Q: The target is an IS200/IS605 family transposase from Muribaculaceae, possibly a single domain of it, and the binder is a 94-residue minibinder. How does the starting design sit on it?
Target: MSKVNALFHIVFATKDRRPFLLDTFREDLHKVINDIIISKKSRLHSINSVTDHLHMLVDLNPTVSISELIAAVKACAHNWMKTDSRAALFNGWCSGYYACSCSPSHKTSIETYILRQTEHHAIHLFDKEIQKMCDVWNLSYHPEDLK
Starting design: SKARRRAVARLQREIASGDYSEEELRARLEELKRREKTALSFVREIFEEKGYPEDAKAFEEYIKKIDSAKDAEALAYDFVEFIDRNEEAIKKVQ

Structure prediction before any mutation:
């Protein structure tokens, strides 16, 4: 039996960083996303969101690409939000995402980071945080990439 | 409604844990109000940009009423009621 570890820290934002992920439906949205990830034979380890973006830690099934998983999450979550009045203001996700593979030794620290996410009142704080993550992996980041 | 019950249940669990004073719970309510007002103001600006001044005014009037909500339950109920009454307007900016 093949042995695979494909753990990813995934981040993506609402369209134009619009603050439409309201607290009143947040727990239900996370449950819906968990079901979507399960349907892609993958496992959700941790999820948290604030009004304009979310973080996930996902154990990706080796038969599914990261872009396929993220597209399914974005599309299906949006479709669910269209059926719930609490989410009526939501009008889309940005087209980009951040996804970085993680070693098992870093899993707990990443989970702690995800669970402690707080609202960024200034847009530049989010961009600085993404820039720091991209710098670790020598990935270029421009604020328009997640807009 | 379901959204209202979930918001109330979350606050009650926090009180039961002993993590929050009454002052801290009031501060959290004000933060929820602020987040809701920010989201609605964003939509109001889109109505203005697209030339829907009556819809922008309706959103502005609702934003002014948010501060009167006494708890998270009332805030959630009022929000869903407002959204339902303005469903057609919201479709214009989606």
């Amino acid at each position: 039996m093949s042995k695979v570890n494909a753990l990813f820290h995934i981040v993506f934002a609402t369209k134009d960083r619009r603050p439409f992920l309201l607290d009143t439906f947040r727990e239900d949205l996370h449950k819906v996303i968990n079901d979507i990830i399960i349907s892609k034979k993958s496992r959700l380890h941790s999820i948290n969101s604030v009004t304009d973006h979310l973080h996930m830690l996902v154990d990706l099934n080796p038969t599914v690409s990261i872009s396929e998983l993220i597209a399914a999450v974005k599309a299906c979550a949006h479709n669910w939000m269209k059926t719930d009045s609490r989410a009526a203001l939501f009008n889309g996700w940005c087209s980009g995402y951040y996804a970085c593979s993680c070693s098992p030794s870093h899993k707990t620290s990443i989970e702690t980071y995800i669970l402690r996410q707080t609202e960024h009142h200034a847009i530049h704080l989010f961009d600085k945080e993404i820039q720091k993550m991209c710098d670790v992996w020598n990935l270029s980041y421009h604020p328009e990439d997640l807009k | 409604s379901k959204a209202r019950r979930r918001a109330v249940a979350r606050l009650q669990r926090e009180i039961a844990s002993g993590d929050y004073s009454e002052e801290e719970l009031r501060a959290r309510l004000e933060e929820l109000k602020r987040r809701e007002k920010t989201a609605l103001s964003f939509v109001r600006e889109i109505f203005e940009e697209k030339g829907y001044p009556e819809d922008a005014k309706a959103f502005e009037e609702y934003i002014k009423k948010i501060d009167s909500a006494k708890d998270a339950e009332a805030l959630a109920y009022d929000f869903v009621e407002f959204i339902d009454r303005n469903e057609e307007a919201i479709k214009k900016v989606q």

A: It lays two of its helices, the second and the fourth, against loops of the target. On helix 2, the binder's Leu32 lies against the target's Asp23, while Arg35 forms a salt bridge with that same Asp23 and also rests on Thr51. Thr38 and Ala39 sit on Pro19, with Ala39 reaching Phe20 too. Leu40 meets Leu89, Phe42 covers Arg18, Pro19 and Phe20, and Val43 nestles between Phe20 and Leu89. On helix 4, Phe79 spans Leu22, Arg86 and Leu89, Ile83 also touches Leu89, and Asp84 hydrogen-bonds to Ser85. At the chain's end, the side chain of Gln94 hydrogen-bonds to the backbone of Ala88. These structures, and every verdict on binding that follows, are computed rather than measured, so whether any design truly binds is unknown.

Q: Take Arg35→Gly first. What does that replacement do?

A: Arg35 holds the salt bridge to the target's Asp23 and leans on Thr51. The mutant is predicted to weaken binding by a large margin, so the starting design remains the working design. The model no longer places the binder with confidence, leaving no new contacts to read. Glycine has no side chain to offer Asp23, which probably accounts for much of the loss.

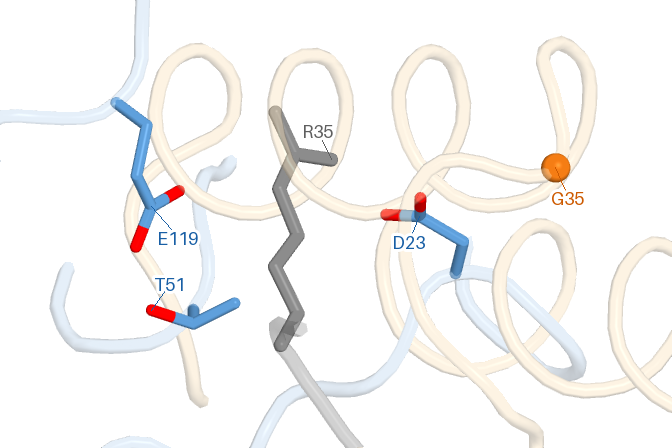
Close-up of Arg35→Gly laid onto the earlier pose, with the old side chain gray, the new one orange and target residues Asp23, Thr51 and Glu119 blue. The close-ups each come from a single predicted structure, whose polar contacts are dashed; the text goes by what most predictions agree on, which may be fewer bonds.

Q: What about Gln94→Leu, at the end of the chain?

A: Gln94 uses its side chain to hydrogen-bond to the backbone of the target's Ala88. Its replacement is strongly disfavored by the calculation, and the working design stays unchanged. No trustworthy placement emerges for the mutant. Leucine cannot make a side-chain hydrogen bond, so the likely cost is a polar backbone group left without its partner.

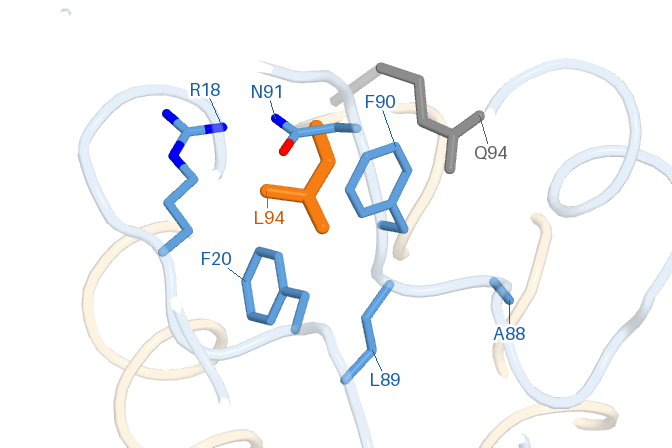
Close-up of Gln94→Leu, with target residues Arg18, Phe20, Ala88, Leu89, Phe90 and Asn91.

Q: Next, Leu40→Thr on helix 2?

A: Leu40 presses against the target's Leu89, one greasy side chain on another. The mutant is expected to be a much weaker binder, and the working design is kept. Its docking is too uncertain to give a contact list. Threonine is smaller and carries a hydroxyl, so it is probably a poor match for leucine.

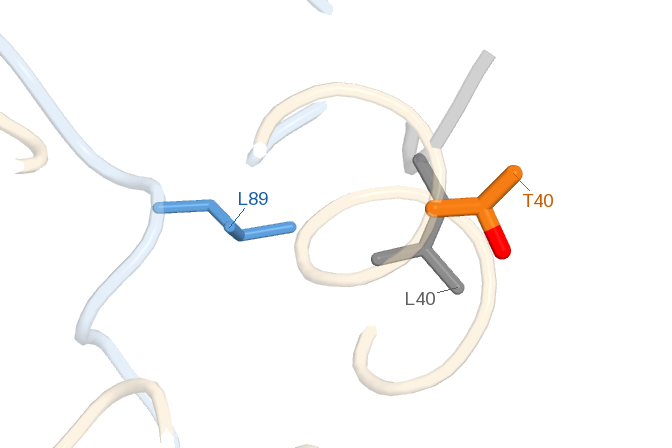
Close-up of Leu40→Thr laid onto the earlier pose, with target residue Leu89.

Q: And Val43→Phe, close by on the same helix?

A: Val43 fits between the target's Phe20 and Leu89. With phenylalanine there, the mutant is a far poorer predicted binder, and the working design does not change. The prediction gives no reliable arrangement of the two chains. Both neighbors are hydrophobic, so polarity is not the obvious problem; the extra bulk of the ring may be.

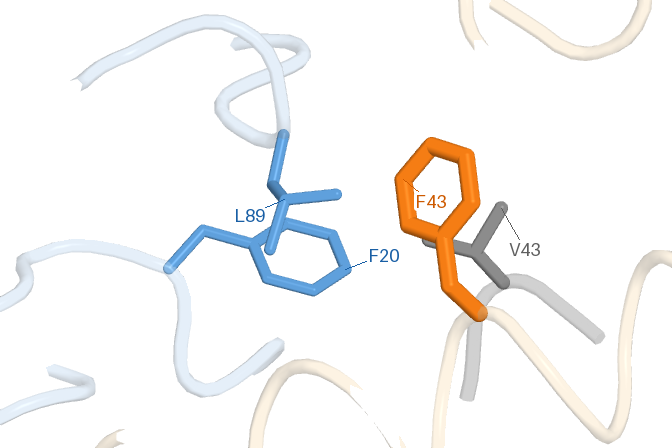
Close-up of Val43→Phe, with target residues Phe20 and Leu89.

Q: How does Ile83→Leu behave on helix 4?

A: Ile83 touches the target's Leu89. Predicted binding is essentially unchanged, so the replacement is not carried forward. Leu83 still meets Leu89 and adds Ala88, but the whole pose shifts. Val80 now reaches Arg86 and Ile90 reaches Leu89, while Leu32 leaves Asp23 and Phe79 loses both Arg86 and Leu89. The two side chains are similar in size and greasiness, which may be why the exchange evens out.

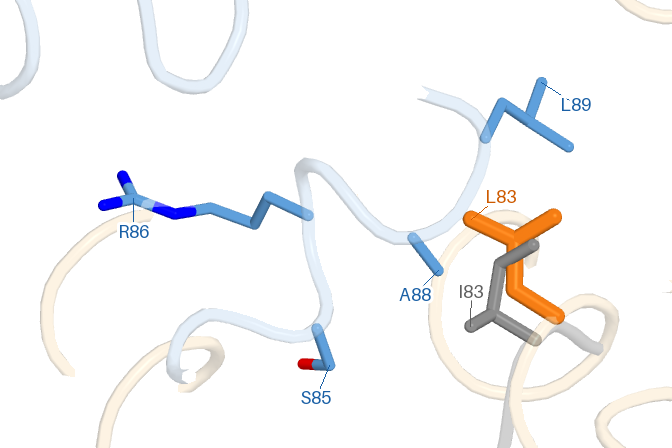
Close-up of Ile83→Leu, with target residues Ser85, Arg86, Ala88 and Leu89.

Q: Arg6→Lys is on helix 1. Does it matter?

A: Arg6 has no steady contact with the target. The calculation sees no real difference in binding, and the working design stands. Lys6 makes no steady contact either, though Ile90, far along the chain, now touches the target's Leu89. One positive charge replaces another away from the interface, so a neutral result is unsurprising.

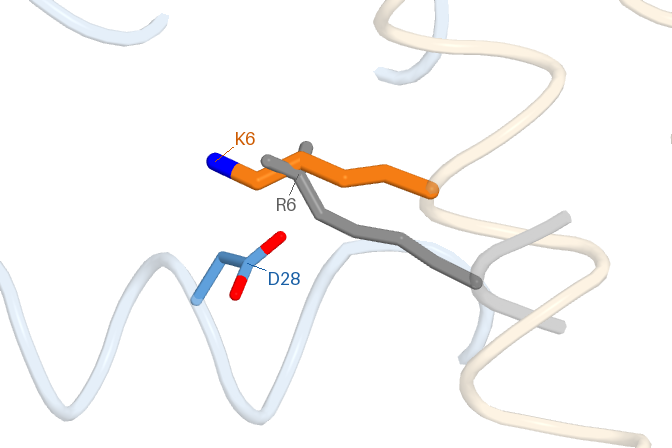
Close-up of Arg6→Lys, with the old binder laid onto the new pose and target residue Asp28.

Q: Back on helix 2, what follows from Phe42→Arg?

A: Phe42 covers the target's Arg18, Pro19 and Phe20. This replacement is predicted to diminish binding severely, and the working design is retained. The model finds no placement it can stand behind. Arginine would bring a second positive charge close to Arg18, and that repulsion is a plausible cause.

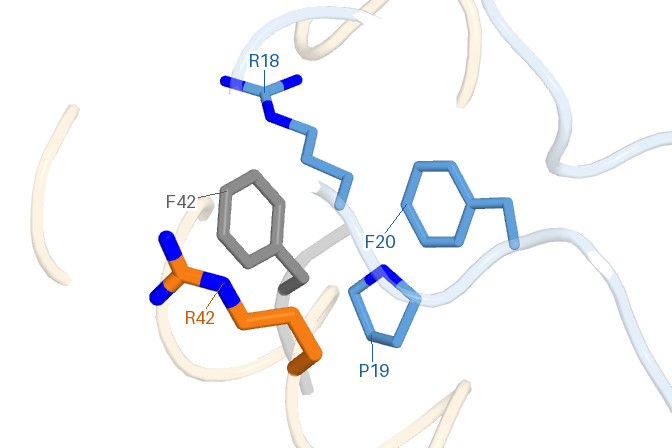
Close-up of Phe42→Arg, with target residues Arg18, Pro19 and Phe20.

Q: What about Leu32→Arg, facing Asp23?

A: Leu32 rests against the target's Asp23. The mutant is heavily disfavored by the calculation, so leucine stays in the working design. No dependable pose is available. Charge alone would suggest an attraction between arginine and Asp23, so the contacts do not explain this result; the longer, charged side chain may simply not fit in leucine's place.

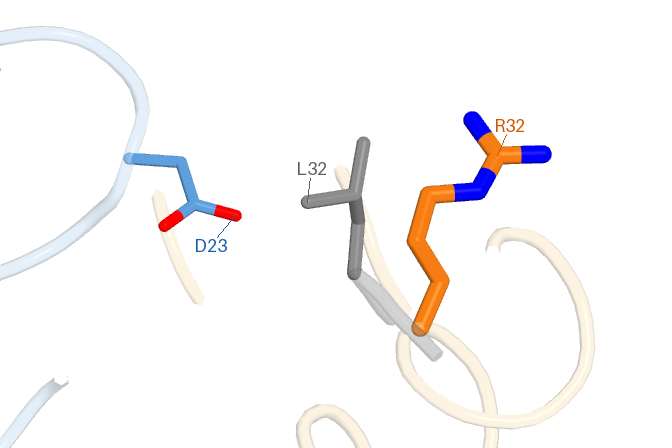
Close-up of Leu32→Arg laid onto the earlier pose, with target residue Asp23.

Q: Ala39→Leu adds a larger hydrophobic side chain. How does it fare?

A: Ala39 sits snugly on the target's Pro19 and Phe20. The larger residue is predicted to weaken binding greatly, and the working design remains as it was. The binder's position becomes uncertain. Leucine is just as nonpolar but considerably bigger, so crowding is the likeliest reason.

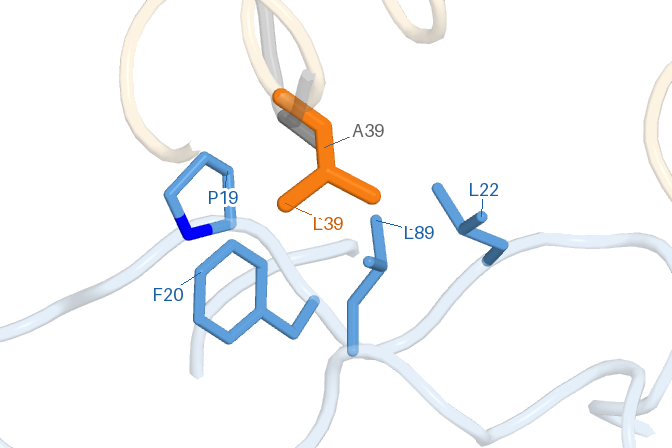
Close-up of Ala39→Leu laid onto the earlier pose, with target residues Pro19, Phe20, Leu22 and Leu89.

Q: Position 42 again, this time Phe42→Glu?

A: The working design still has Phe42 lying on the target's Arg18, Pro19 and Phe20. With glutamate, the mutant is a better predicted binder by a clear margin, and it becomes the working design. Glu42 forms a salt bridge with Arg18 and keeps touching Pro19 and Phe20, while Ile46 newly reaches Arg18. Opposite charges probably help here, although removing the bulky ring could contribute as well.

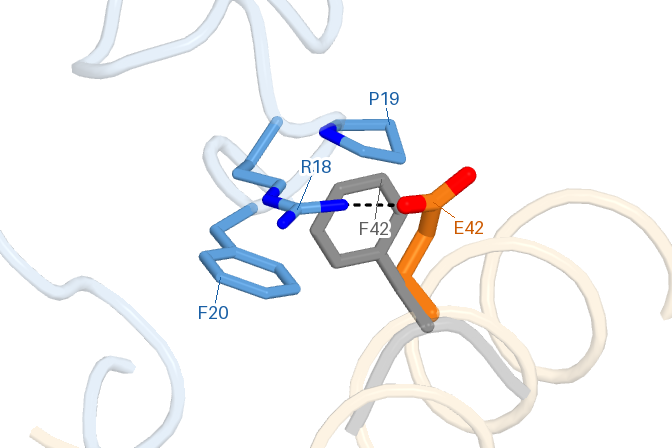
Close-up of Phe42→Glu, with target residues Arg18, Pro19 and Phe20.

Q: From that new working design, what does Glu42→Tyr do?

A: Glu42 has its salt bridge to the target's Arg18 and its contacts with Pro19 and Phe20. The tyrosine mutant is expected to be a far weaker binder, so glutamate is kept. Tyr42 does touch the same three target residues. Elsewhere, Arg35 picks up a salt bridge with the target's Glu119 and Ala39 meets Pro19, but Ile46 lets go of Arg18. A tally of contacts would not foretell so large a drop; the likely reason is that a bulky, uncharged ring suits this spot poorly.

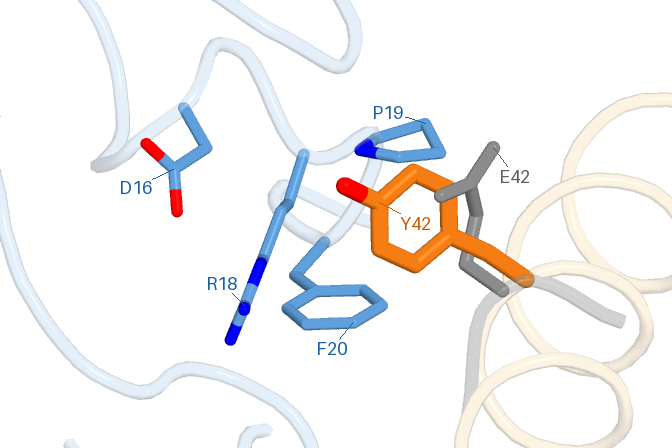
Close-up of Glu42→Tyr, with target residues Asp16, Arg18, Pro19 and Phe20.

Q: And Val8→Ala, on helix 1?

A: Val8 has no steady contact with the target. Even so, the replacement is predicted to weaken binding by a wide margin, and the working design holds. The mutant has no confidently predicted pose. Interface contacts cannot explain this; perhaps the smaller alanine loosens the binder's own packing.

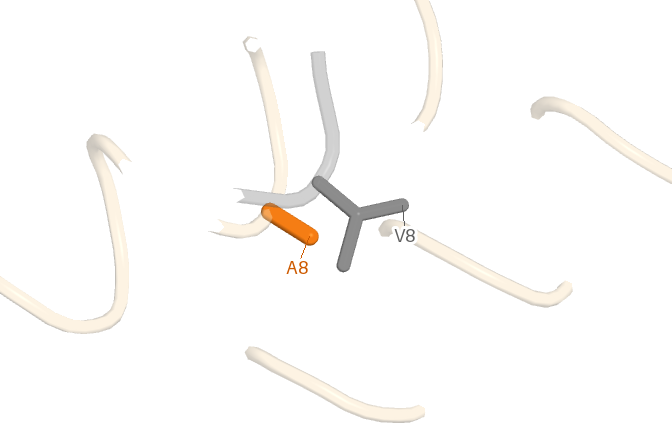
Close-up of Val8→Ala, with no target residue near enough to be drawn.

Q: Position 35 returns with Arg35→Gln. What happens?

A: In the working design, Arg35 has a salt bridge with the target's Asp23, hydrogen bonds to His120 and to the backbone of Thr118, and packing against Asp23, Thr51 and His120. The glutamine mutant is predicted to boost binding greatly and becomes the working design. Gln35 hydrogen-bonds to both the side chain and the backbone of Asp23 and still rests on Thr51, while Val80 gains Ser85. The links to Thr118 and His120 disappear, so the contacts alone would not predict the gain. Perhaps a shorter, uncharged side chain that can still hydrogen-bond to Asp23 settles more easily.

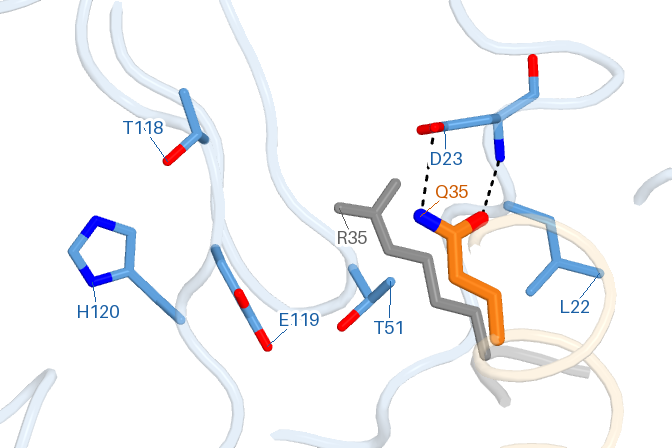
Close-up of Arg35→Gln, with target residues Leu22, Asp23, Thr51, Thr118, Glu119 and His120.

Q: What does Phe79→Met change on helix 4?

A: Phe79 spreads across the target's Leu22, Arg86 and Leu89. Its replacement is predicted to diminish binding, plainly though not drastically, and phenylalanine stays. Met79 only grazes Leu22 and Leu89 and misses Arg86, and Gln94 loses a hydrogen bond to the backbone of Phe90. Methionine is hydrophobic but lacks the broad aromatic face, which probably explains the thinner contact.

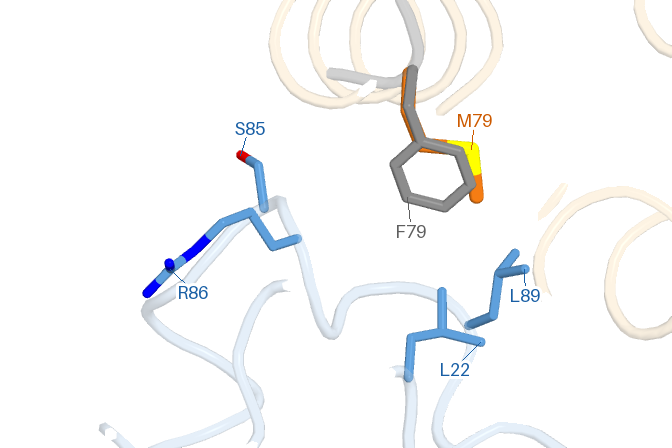
Close-up of Phe79→Met, with target residues Leu22, Ser85, Arg86 and Leu89.

Q: Leu40→Ile keeps the side chain greasy. Is that enough?

A: Leu40 packs against the target's Leu89. The isoleucine mutant is a much poorer predicted binder, leaving the working design in place. The model cannot settle on a pose. Size and polarity barely change, so shape is the natural suspect: isoleucine, like threonine, branches right beside the backbone, and leucine does not.

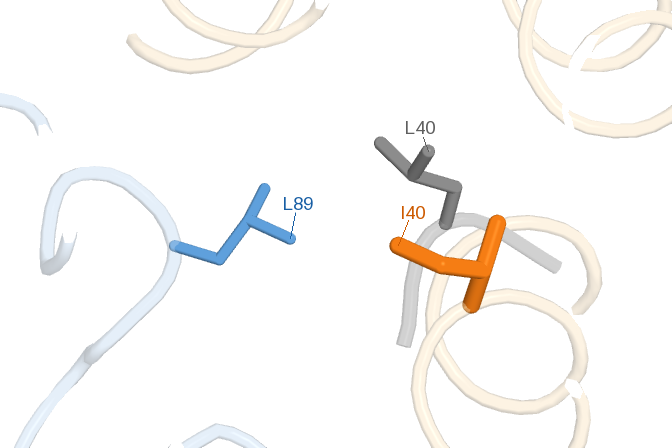
Close-up of Leu40→Ile, with target residue Leu89.

Q: Finally, Glu42→Ala?

A: Glu42 supplies the salt bridge to the target's Arg18 and touches Pro19 and Phe20. Removing all that leaves predicted binding about level, and the working design keeps its glutamate. Ala42 makes only faint contact with the same three residues. The salt bridge therefore seems to add little by the model's reckoning, and avoiding a bulky or positively charged side chain may matter more.

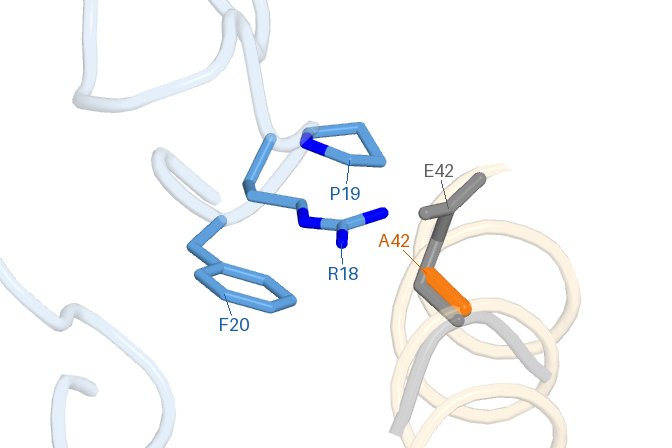
Close-up of Glu42→Ala, with target residues Arg18, Pro19 and Phe20.

Q: Which design is best overall, then?

A: It is the starting design with Phe42→Glu and Arg35→Gln, and it is expected to be a far stronger binder than the start.
Final design: SKARRRAVARLQREIASGDYSEEELRARLEELKRQEKTALSEVREIFEEKGYPEDAKAFEEYIKKIDSAKDAEALAYDFVEFIDRNEEAIKKVQ

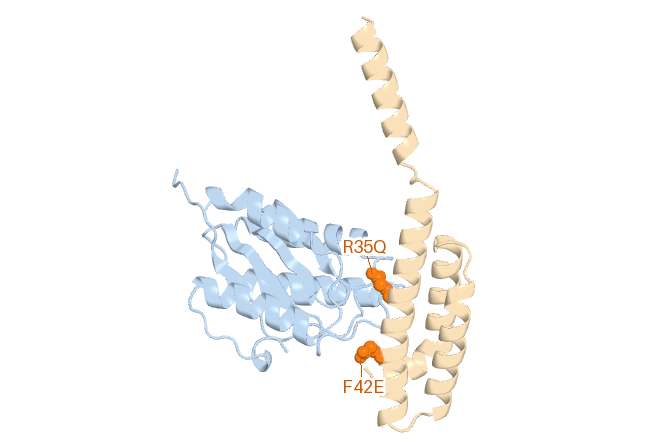
The whole final complex, with the target pale blue, the binder pale orange and the side chains that differ from the start shown as orange spheres.

Q: What does this target want from a binder?

A: The predictions favor a close-fitting hydrophobic surface over the target's Pro19, Phe20, Leu22 and Leu89, edged with well-chosen polar groups. On helix 2, position 40 wants leucine itself, since both threonine and isoleucine fail. Positions 39 and 43 favor the small alanine and the modest valine over anything bulkier. Position 32 favors leucine over arginine, for reasons that remain unclear. On helix 4, position 79 wants a broad aromatic ring, while position 83 accepts isoleucine or leucine.

Among the polar positions, 35 needs a side chain that can reach Asp23, and glutamine is preferred to arginine. Position 42, beside Arg18, takes glutamate or alanine about equally; arginine, phenylalanine and tyrosine are best avoided. Position 94 favors glutamine, which can hydrogen-bond to the target's exposed backbone. Contacts from Thr38, Ile46, Val80, Asp84 and Ile90 look useful but are untested by replacement.

Away from the interface, Arg6 tolerates lysine, yet Val8 does not tolerate alanine, so a residue that never touches the target can still matter to the prediction.